# Shaping an antibody interface on a muconolactone isomerase domain

The target is a muconolactone isomerase domain-containing protein from Actinomycetes.

Target sequence: MPTFMVIATFDPETDLPQMKSVIAEEVAQVKVLQGEGRLTSLHISSARGTVFLGILAEDAAEAQATVQTLPMAKWWAIDVYPTDQPPA

Starting antibody Fv: VH: QVQLVESGGGLVKPGGSLRLSCAASGFTFSSYFMTWIRQAPGQGLEWVSYINQGGGTIYYADSVKGRFTISRDNAKNSLFLQMNSLRVEDTAVYYCARQFTSNSFRVWGQGTTVTVSS VL: DIQMTQSPSSLSASVGDRVTITCRASQSIVHNLNWYQQKPGKAPKLLIYAADLLQSGVPSRFSGSGSGTDFTLTISSLQPEDFATYYCQQSFLNASITFGQGTRLEIK

Computed backbone of the complex, before any changes:
């Protein structure tokens, strides 16, 4: 199953109070996806308003749908990159 | 004060070319995905293309793929659409739009009209 | 491509009426559904994003609901300025952004 790198950026004009109101649900869903092995990495650049998510999925559409289960994804612009293993 | 202004529309014969421009002001242009959307006379909205913040990710609608090229110049706060091999069905008002949250189009220009006719 | 079908195609209503417009996706788009208003000769205006989030500056009489394939835009008490054409738009797949065909809302 391939790995996708999902790059999620927050709109600089994001309604922060509304987004912050779902933090507990976000944390819970992150743990679900990690426990299922579907979220393989998670990195946050607060300075750049960017979240980097490694997603195991069959294709790009499934990778995006997986990220869209996160409550905060409503406030993201999402870019999905297929990735390759580096040559051995 | 956030504003998008399209230009470069006009009358062109089938097979011809036009280059549309969109000047952005009042916001940090390089922070946003940008898009082109068109509307034929009396018809609905049709997405054409978008480009991410740095220009590294670009998508086209199937109807324009291979003929149109989207680009941006972040230093000049400008978005472009190079339209080649134009067809009569490309006749429309072309809007540039600022795209972001849920790939929604929050800010739109006034549009520029492209007419493809022999 | 994900097809978006709006219902109804046109609608007559009176000021003060509650109006409901629906949008159906050919496959699940989760919550990736946006609503726009367009008046003649003007660019579209975003009303609702992510199915149910009200865009800043949009009156609270507008609301959105739904997830998956079935979505609804509701105007709770129609005002004279609400007579326009309404579009839904999905962007679930990055390479496949599509609009519904539009719903024209007219004064009765």
């Amino acid at each position: 199953m391939p790995t996708f790198m999902v790059i999620a950026t927050f709109d600089p004009e994001t309604d922060l109070p509304q987004m912050k109101s779902v933090i507990a649900e976000e944390v819970a869903q992150v743990k679900v996806l990690q426990g299922e092995g579907r979220l393989t990495s998670l990195h946050i650049s607060s300075a750049r308003g960017t979240v980097f998510l490694g997603i195991l999925a069959e294709d790009a559409a499934e990778a995006q749908a997986t990220v869209q289960t996160l409550p905060m994804a409503k406030w993201w612009a999402i870019d999905v990159y297929p990735t390759d293993q580096p040559p051995a | 004060q956030v504003q998008l202004v399209e230009s470069g529309g006009g009358l062109v014969k089938p097979g011809g070319s036009l280059r549309l421009s969109c000047a952005a002001s009042g916001f940090t242009f390089s922070s946003y995905f940008m898009t082109w959307i068109r509307q034929a006379p009396g018809q609905g909205l049709e997405w054409v293309s978008y480009i991410n913040q740095g220009g590294g990710t670009i998508y086209y609608a199937d109807s324009v793929k291979g003929r149109f090229t989207i680009s941006r110049d972040n230093a000049k706060n400008s978005l472009f659409l190079q339209m080649n091999s134009l067809r009569v069905e490309d006749t429309a008002v072309y809007y540039c739009a600022r795209q972001f949250t849920s790939n929604s189009f929050r800010v739109w220009g006034q549009g520029t009209t492209v007419t493809v006719s022999s | 491509d994900i097809q978006m079908t709006q219902s109804p195609s046109s609608l007559s209503a009176s000021v003060g009426d509650r109006v409901t417009i629906t949008c159906r996706a050919s496959q699940s788009i989760v919550h990736n559904l946006n609503w726009y208003q367009q008046k003649p000769g003007k660019a579209p205006k975003l009303l609702i994003y992510a199915a149910d989030l009200l865009q800043s500056g949009v009156p609270s009489r507008f609301s959105g609901s739904g997830s998956g394939t079935d979505f609804t835009l509701t105007i709770s008490s129609l005002q004279p300025e609400d007579f326009a054409t309404y579009y839904c738009q999905q962007s679930f797949l990055n390479a496949s952004i599509t609009f519904g065909q539009g719903t024209r809302l007219e004064i009765k």

All structures and binding changes described here are computational predictions rather than experimental observations.

## CDR-H1 and CDR-L2

Trial 1 makes the change H:S31A, and predicted binding stays about the same. (H: and L: mark the antibody's heavy and light chains, each numbered sequentially; unprefixed residues are the target's.) The serine has no stable contact with the target, and the alanine only grazes P12. Although L:F92 gains packing against Q64, the lost hydroxyl seems to have had little to do. The starting design remains the current lead.

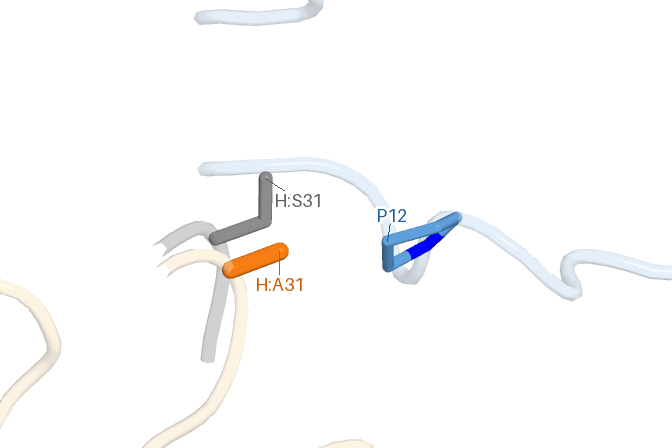
H:S31A near P12, with the old side chain in gray, the new one in orange and target residues in blue. Each close-up shows one of several predicted models, with close polar atoms joined by dashes; the discussion ignores those that don't recur across predictions.

In trial 2, L:L53F is predicted to bind more weakly than the current lead. The leucine rests against K74 and W75, a largely nonpolar surface formed by the lysine's carbon chain and the indole ring. With phenylalanine, no reliable bound structure emerges. A rigid ring may fit this spot poorly, but there are no trustworthy contacts to confirm that.

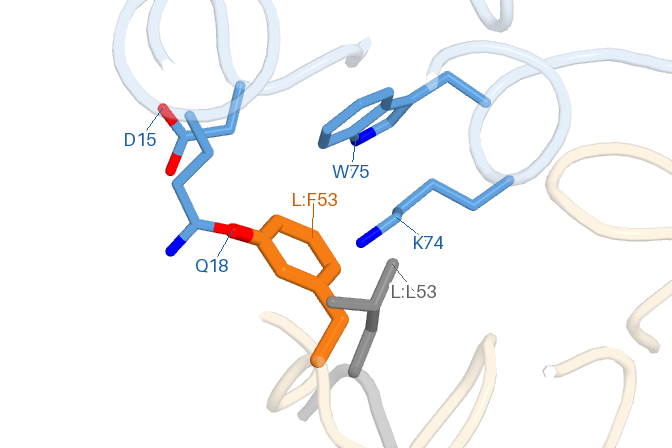
L:L53F with D15, Q18, K74 and W75.

Trial 3 tests the neighboring L:D52Y, which leaves predicted binding essentially unchanged. The aspartate forms a salt bridge with K74, whereas the tyrosine packs against that lysine. Elsewhere, H:F33 reaches I78 and L:N94 hydrogen bonds to Q64, while L:H31 loses its packing on Q68. These exchanges apparently balance, and the aspartate stays.

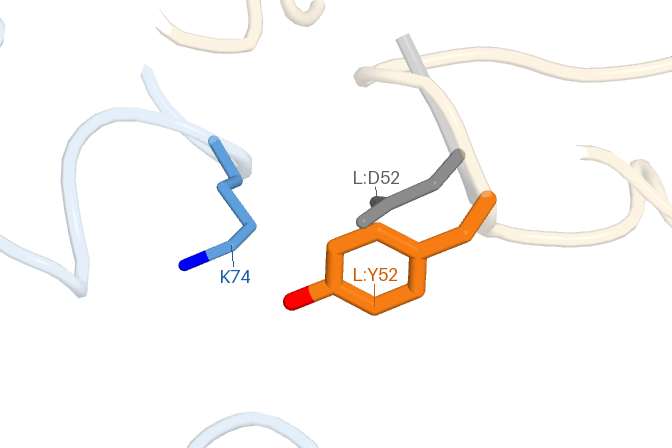
L:D52Y beside K74.

## CDR-H3 between D11 and W75

Trial 4 introduces H:T101Y, and the variant is predicted to bind more weakly. The threonine packs against W75. Tyrosine keeps that contact, packs on T14, and hydrogen bonds to T14 and the backbone from E13 to D15. Extra contacts need not mean extra affinity: accommodating the ring may strain the loop, and polar groups must give up water before they can pair.

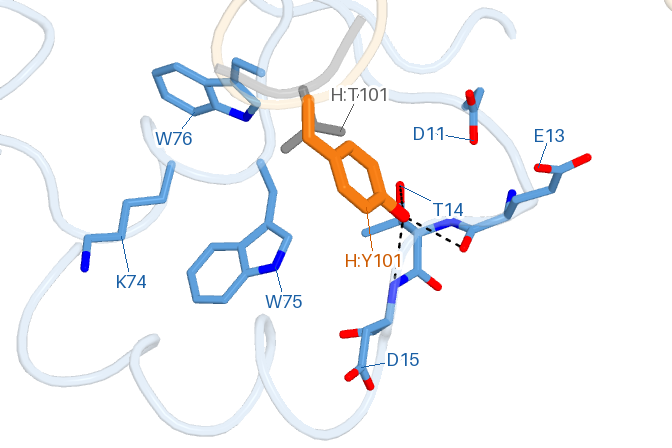
H:T101Y among D11, E13, T14, D15 and W75.

With H:F100K in trial 5, predicted binding is about level with the current lead. Phenylalanine packs against D11, but lysine only brushes it and forms no salt bridge despite the opposite charge. H:Y32 also loses its hold on D11, while H:T101 gains packing on W76 and H:S102 bonds to the K74 backbone. Those gains may offset the losses, and the phenylalanine is retained.

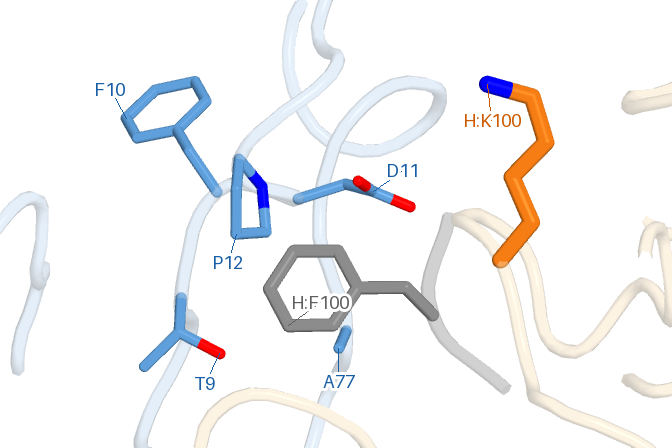
H:F100K with T9, F10, D11, P12 and A77.

The H:S102K variant of trial 6 is predicted to bind more weakly. The serine's backbone hydrogen bonds to the backbone of W76, holding the loop close to a target strand. The lysine variant cannot be placed with confidence, so the cause is uncertain. A long, positive side chain may be awkward so near the strand and K74.

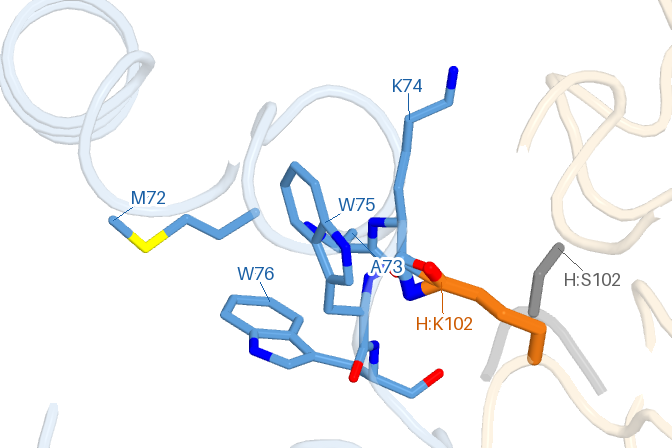
H:S102K alongside A73, K74, W75 and W76.

Trial 7 tries H:T101M, which is also predicted to bind more weakly. Methionine preserves the threonine's packing on W75 and extends to D11 and T14. Farther away, L:L93 gains packing on Q64 and H:T57 loses it on D79. Since both a flexible chain and an aromatic ring fare poorly at H:101, bulk is a plausible shared problem.

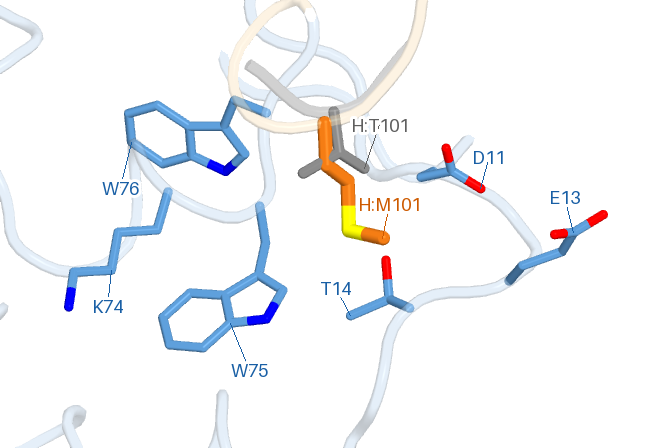
H:T101M with D11, T14 and W75.

## CDR-L3 and CDR-H1

In trial 8, L:L93Y makes no appreciable difference to predicted binding. Leucine and tyrosine both pack against A61 on a target helix. L:F92 and L:N94 gain contacts with Q68 and Q64, respectively, but H:Y32 lets go of D11 and L:H31 of Q68. The larger side chain finds no new partner of its own, and the change is set aside.

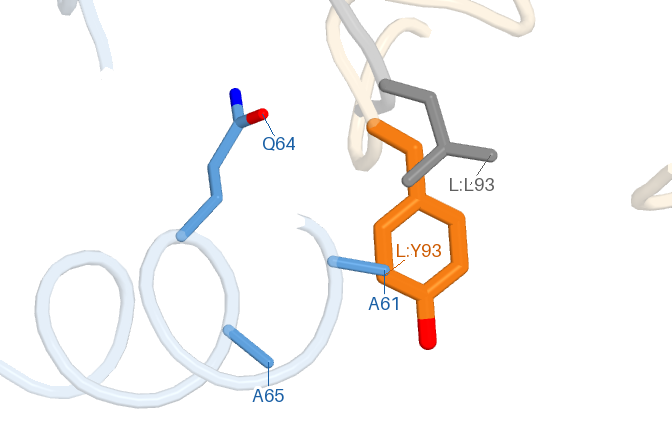
L:L93Y beside A61, Q64 and A65.

Trial 9 removes a ring with H:F33A, and the design is predicted to bind about as tightly as before. The phenylalanine's packing on D79 disappears, as do the hydrogen bonds from H:N52 and H:T57 to that residue. Meanwhile, H:R98 gains a salt bridge with D11, H:N103 bonds to the I78 backbone, and L:F92 packs on Q64. The interface seems able to compensate for losses around D79, though without a net gain.

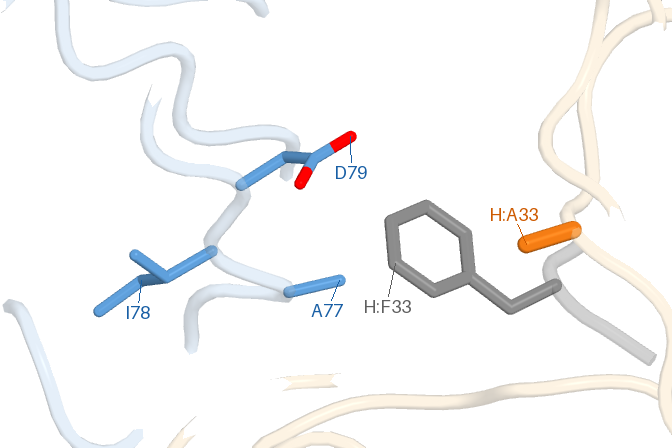
H:F33A near A77, I78 and D79.

Predicted binding again holds steady in trial 10, with L:F92Y. Both rings pack on A65, and both residues bond to Q64 through their backbone. The tyrosine adds a backbone hydrogen bond to Q68, while the H:Y32 contacts with D11 and the L:H31 contact with Q68 are lost. The added hydroxyl finds no partner, and the starting design is still the current lead.

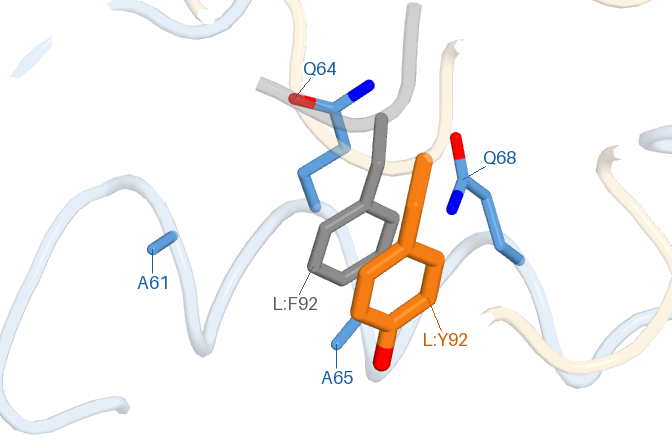
L:F92Y with A61, Q64, A65 and Q68.

## The heavy chain at D11, D79 and W76

Trial 11 makes the change H:T101S, and the design is predicted to bind more tightly. Where threonine packs on W75, serine lies against D11 and hydrogen bonds to it. L:N94 gains a hydrogen bond and packing with Q64, although H:Y32 loses D11 and H:F33 loses D79. Dropping a methyl group may let the hydroxyl approach the carboxylate, a reading consistent with the poor showing of tyrosine and methionine. This design becomes the current lead, and subsequent trials carry H:T101S.

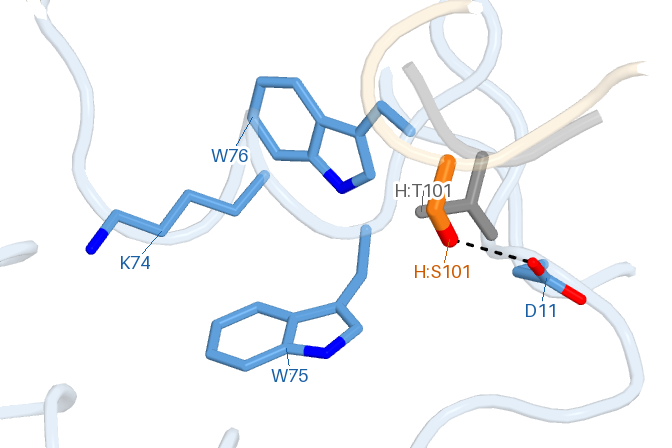
H:T101S with D11, K74, W75 and W76.

In trial 12, H:N52L is predicted to bind much like the new lead. Asparagine hydrogen bonds to D79, whereas leucine has no polar side-chain group and makes only glancing contact. H:T57 loses its bond to D79 too. On the light chain, L:V30 and L:H31 gain packing on the helix, and L:F92 shifts from Q64 and A65 to A61. The D79 bonds again appear dispensable, but the change is not kept.

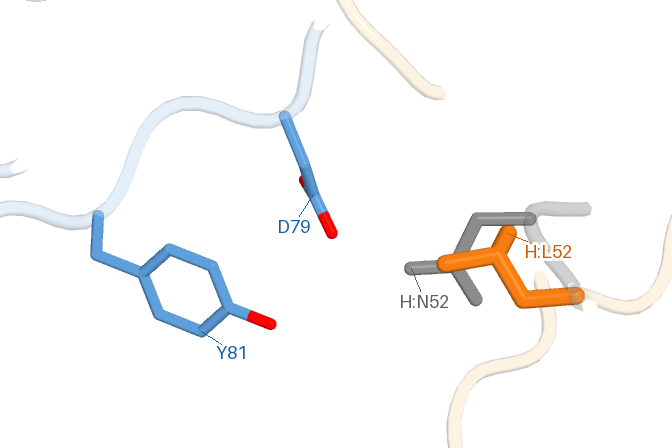
H:N52L near D79 and Y81.

Trial 13 tests H:N52H, which is predicted to bind more weakly. Histidine keeps the hydrogen bond to D79 and adds packing against it, while L:N94 loses a backbone bond to Q64. The contacts do not clearly explain the result. Taken with the leucine variant, it suggests that bonding to D79 is not what decides the preference here.

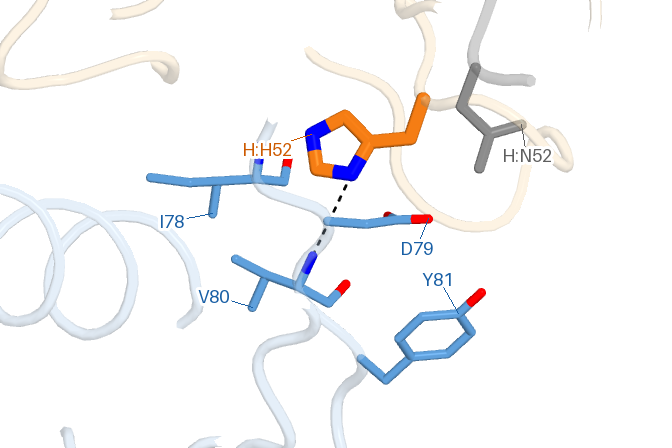
H:N52H with I78, D79, V80 and Y81.

For H:S102R in trial 14, the model again predicts weaker binding. In the current lead, the serine only lightly contacts K74 and W76. Arginine packs on A73 and K74, bonds to the A73 backbone and pairs backbones with W76. H:S101, H:R106 and L:F92 also gain contacts, but H:F100 loses its packing on T9, F10 and P12. As with lysine, a long, positive side chain may disturb the seating of CDR-H3.

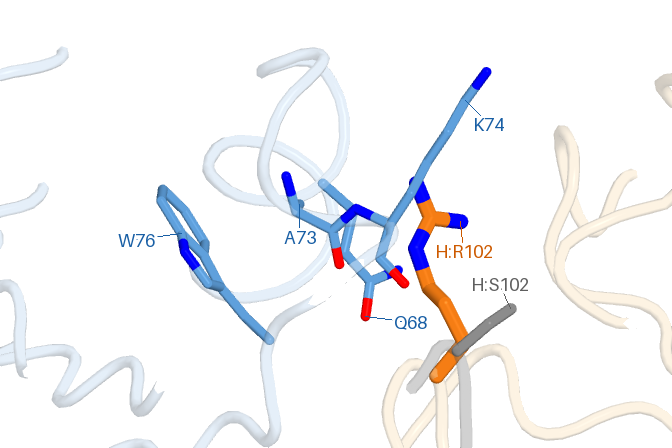
H:S102R with Q68, A73, K74 and W76.

## The helix bearing Q64 and Q68

Trial 15 introduces L:F92V, and this variant is predicted to bind more weakly. Valine retains the backbone hydrogen bond to Q64 but loses the phenylalanine's packing on A65. New packing by H:F33 on I78 and L:N32 on Q68 apparently does not make up for it. Because tyrosine is tolerated, the likely need is a side chain broad enough to cover the helix at this small alanine.

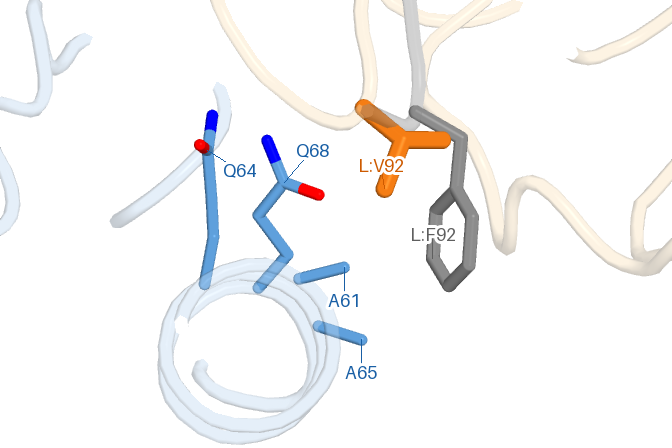
L:F92V beside A61, Q64, A65 and Q68.

With L:L93G, the design in trial 16 is predicted to bind more tightly. The leucine's packing on A61 disappears, and the glycine backbone hydrogen bonds to Q68. L:N32 moves its bond to the Q68 backbone, L:V30 packs on T69 and H:F33 on I78, while L:F92 and L:N94 lose their bonds to Q64. Glycine's small size and backbone freedom may let CDR-L3 settle toward Q68 more fully than leucine or tyrosine allows. The change joins H:T101S in the current lead.

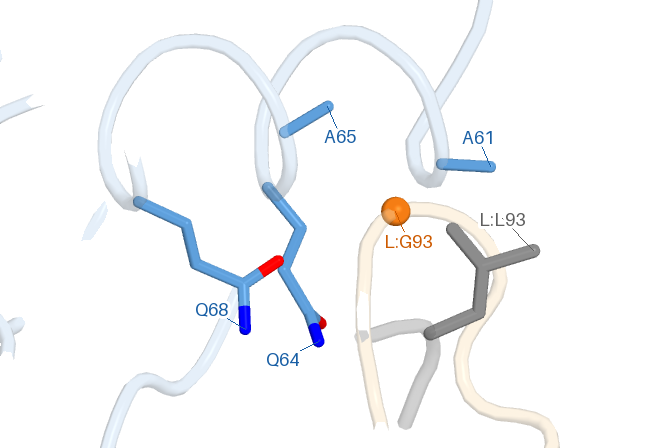
L:L93G with A61, Q64, A65 and Q68.

Trial 17 makes the change H:N103F, with little effect on predicted binding. The asparagine just skims Q64 and Q68. Phenylalanine packs against Q64 and I78, and L:S91 gains a backbone bond to Q64. There seems to be room for a ring, but filling it brings no clear benefit, so the asparagine stays.

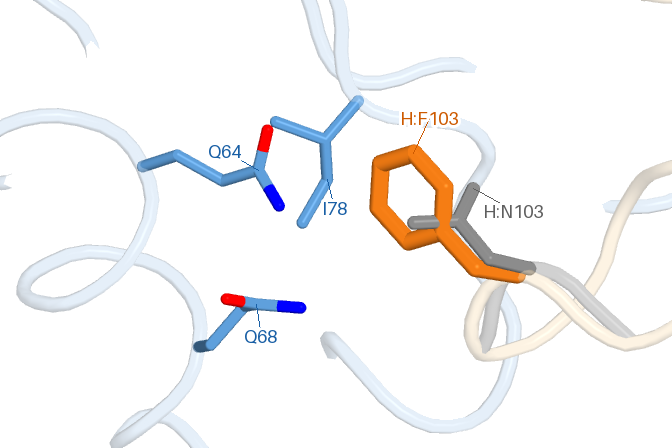
H:N103F among Q64, Q68 and I78.

## The assembled interface

The best design overall is that of trial 16, carrying H:T101S and L:L93G. It is predicted to bind far more tightly than the starting antibody, and its interface is modelled with confidence.

Final sequence: VH: QVQLVESGGGLVKPGGSLRLSCAASGFTFSSYFMTWIRQAPGQGLEWVSYINQGGGTIYYADSVKGRFTISRDNAKNSLFLQMNSLRVEDTAVYYCARQFSSNSFRVWGQGTTVTVSS VL: DIQMTQSPSSLSASVGDRVTITCRASQSIVHNLNWYQQKPGKAPKLLIYAADLLQSGVPSRFSGSGSGTDFTLTISSLQPEDFATYYCQQSFGNASITFGQGTRLEIK

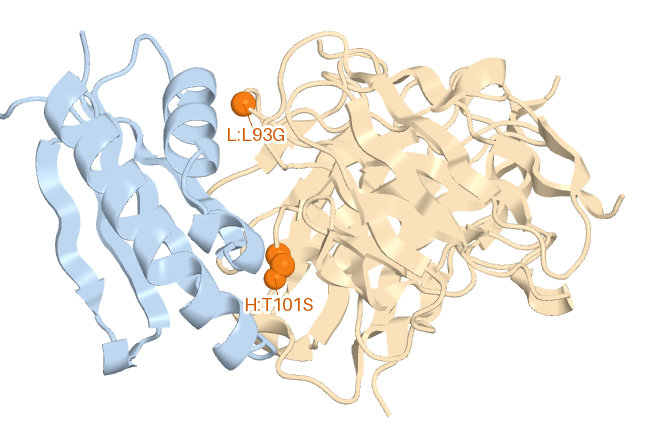
The whole final complex, with the target in pale blue, the antibody in pale orange and the side chains that differ from the start as orange spheres.

## What this target wants from a binder

The predictions favor a compact CDR-H3 lying between the target's D11 loop and the W76 strand. Serine suits H:101, where it bonds to D11 and, in the final model, also packs on W75. Serine likewise suits H:102, whose backbone pairs with K74 and W76. Around them, H:R98 and H:R106 form salt bridges with the acidic loop, and H:F100 covers T9 through P12, W76 and A77. The two arginines are untested, and lysine at H:100 is tolerated in the starting design.

On the light chain, the predictions favor an aromatic ring at L:92 over A65 and glycine at L:93, with the backbones of L:91 and L:93 bonding to Q68. Leucine at L:53 suits the K74 and W75 surface, while L:52 can meet K74 through either a salt bridge or packing. The contacts of H:33 and H:52 near D79 appear less critical.

The predictions argue against bulk at H:101, long positive side chains at H:102, histidine at H:52, phenylalanine at L:53 and valine at L:92. Both gains in predicted binding come from smaller residues, suggesting that this target rewards a close fit of the loops more than additional side-chain contacts.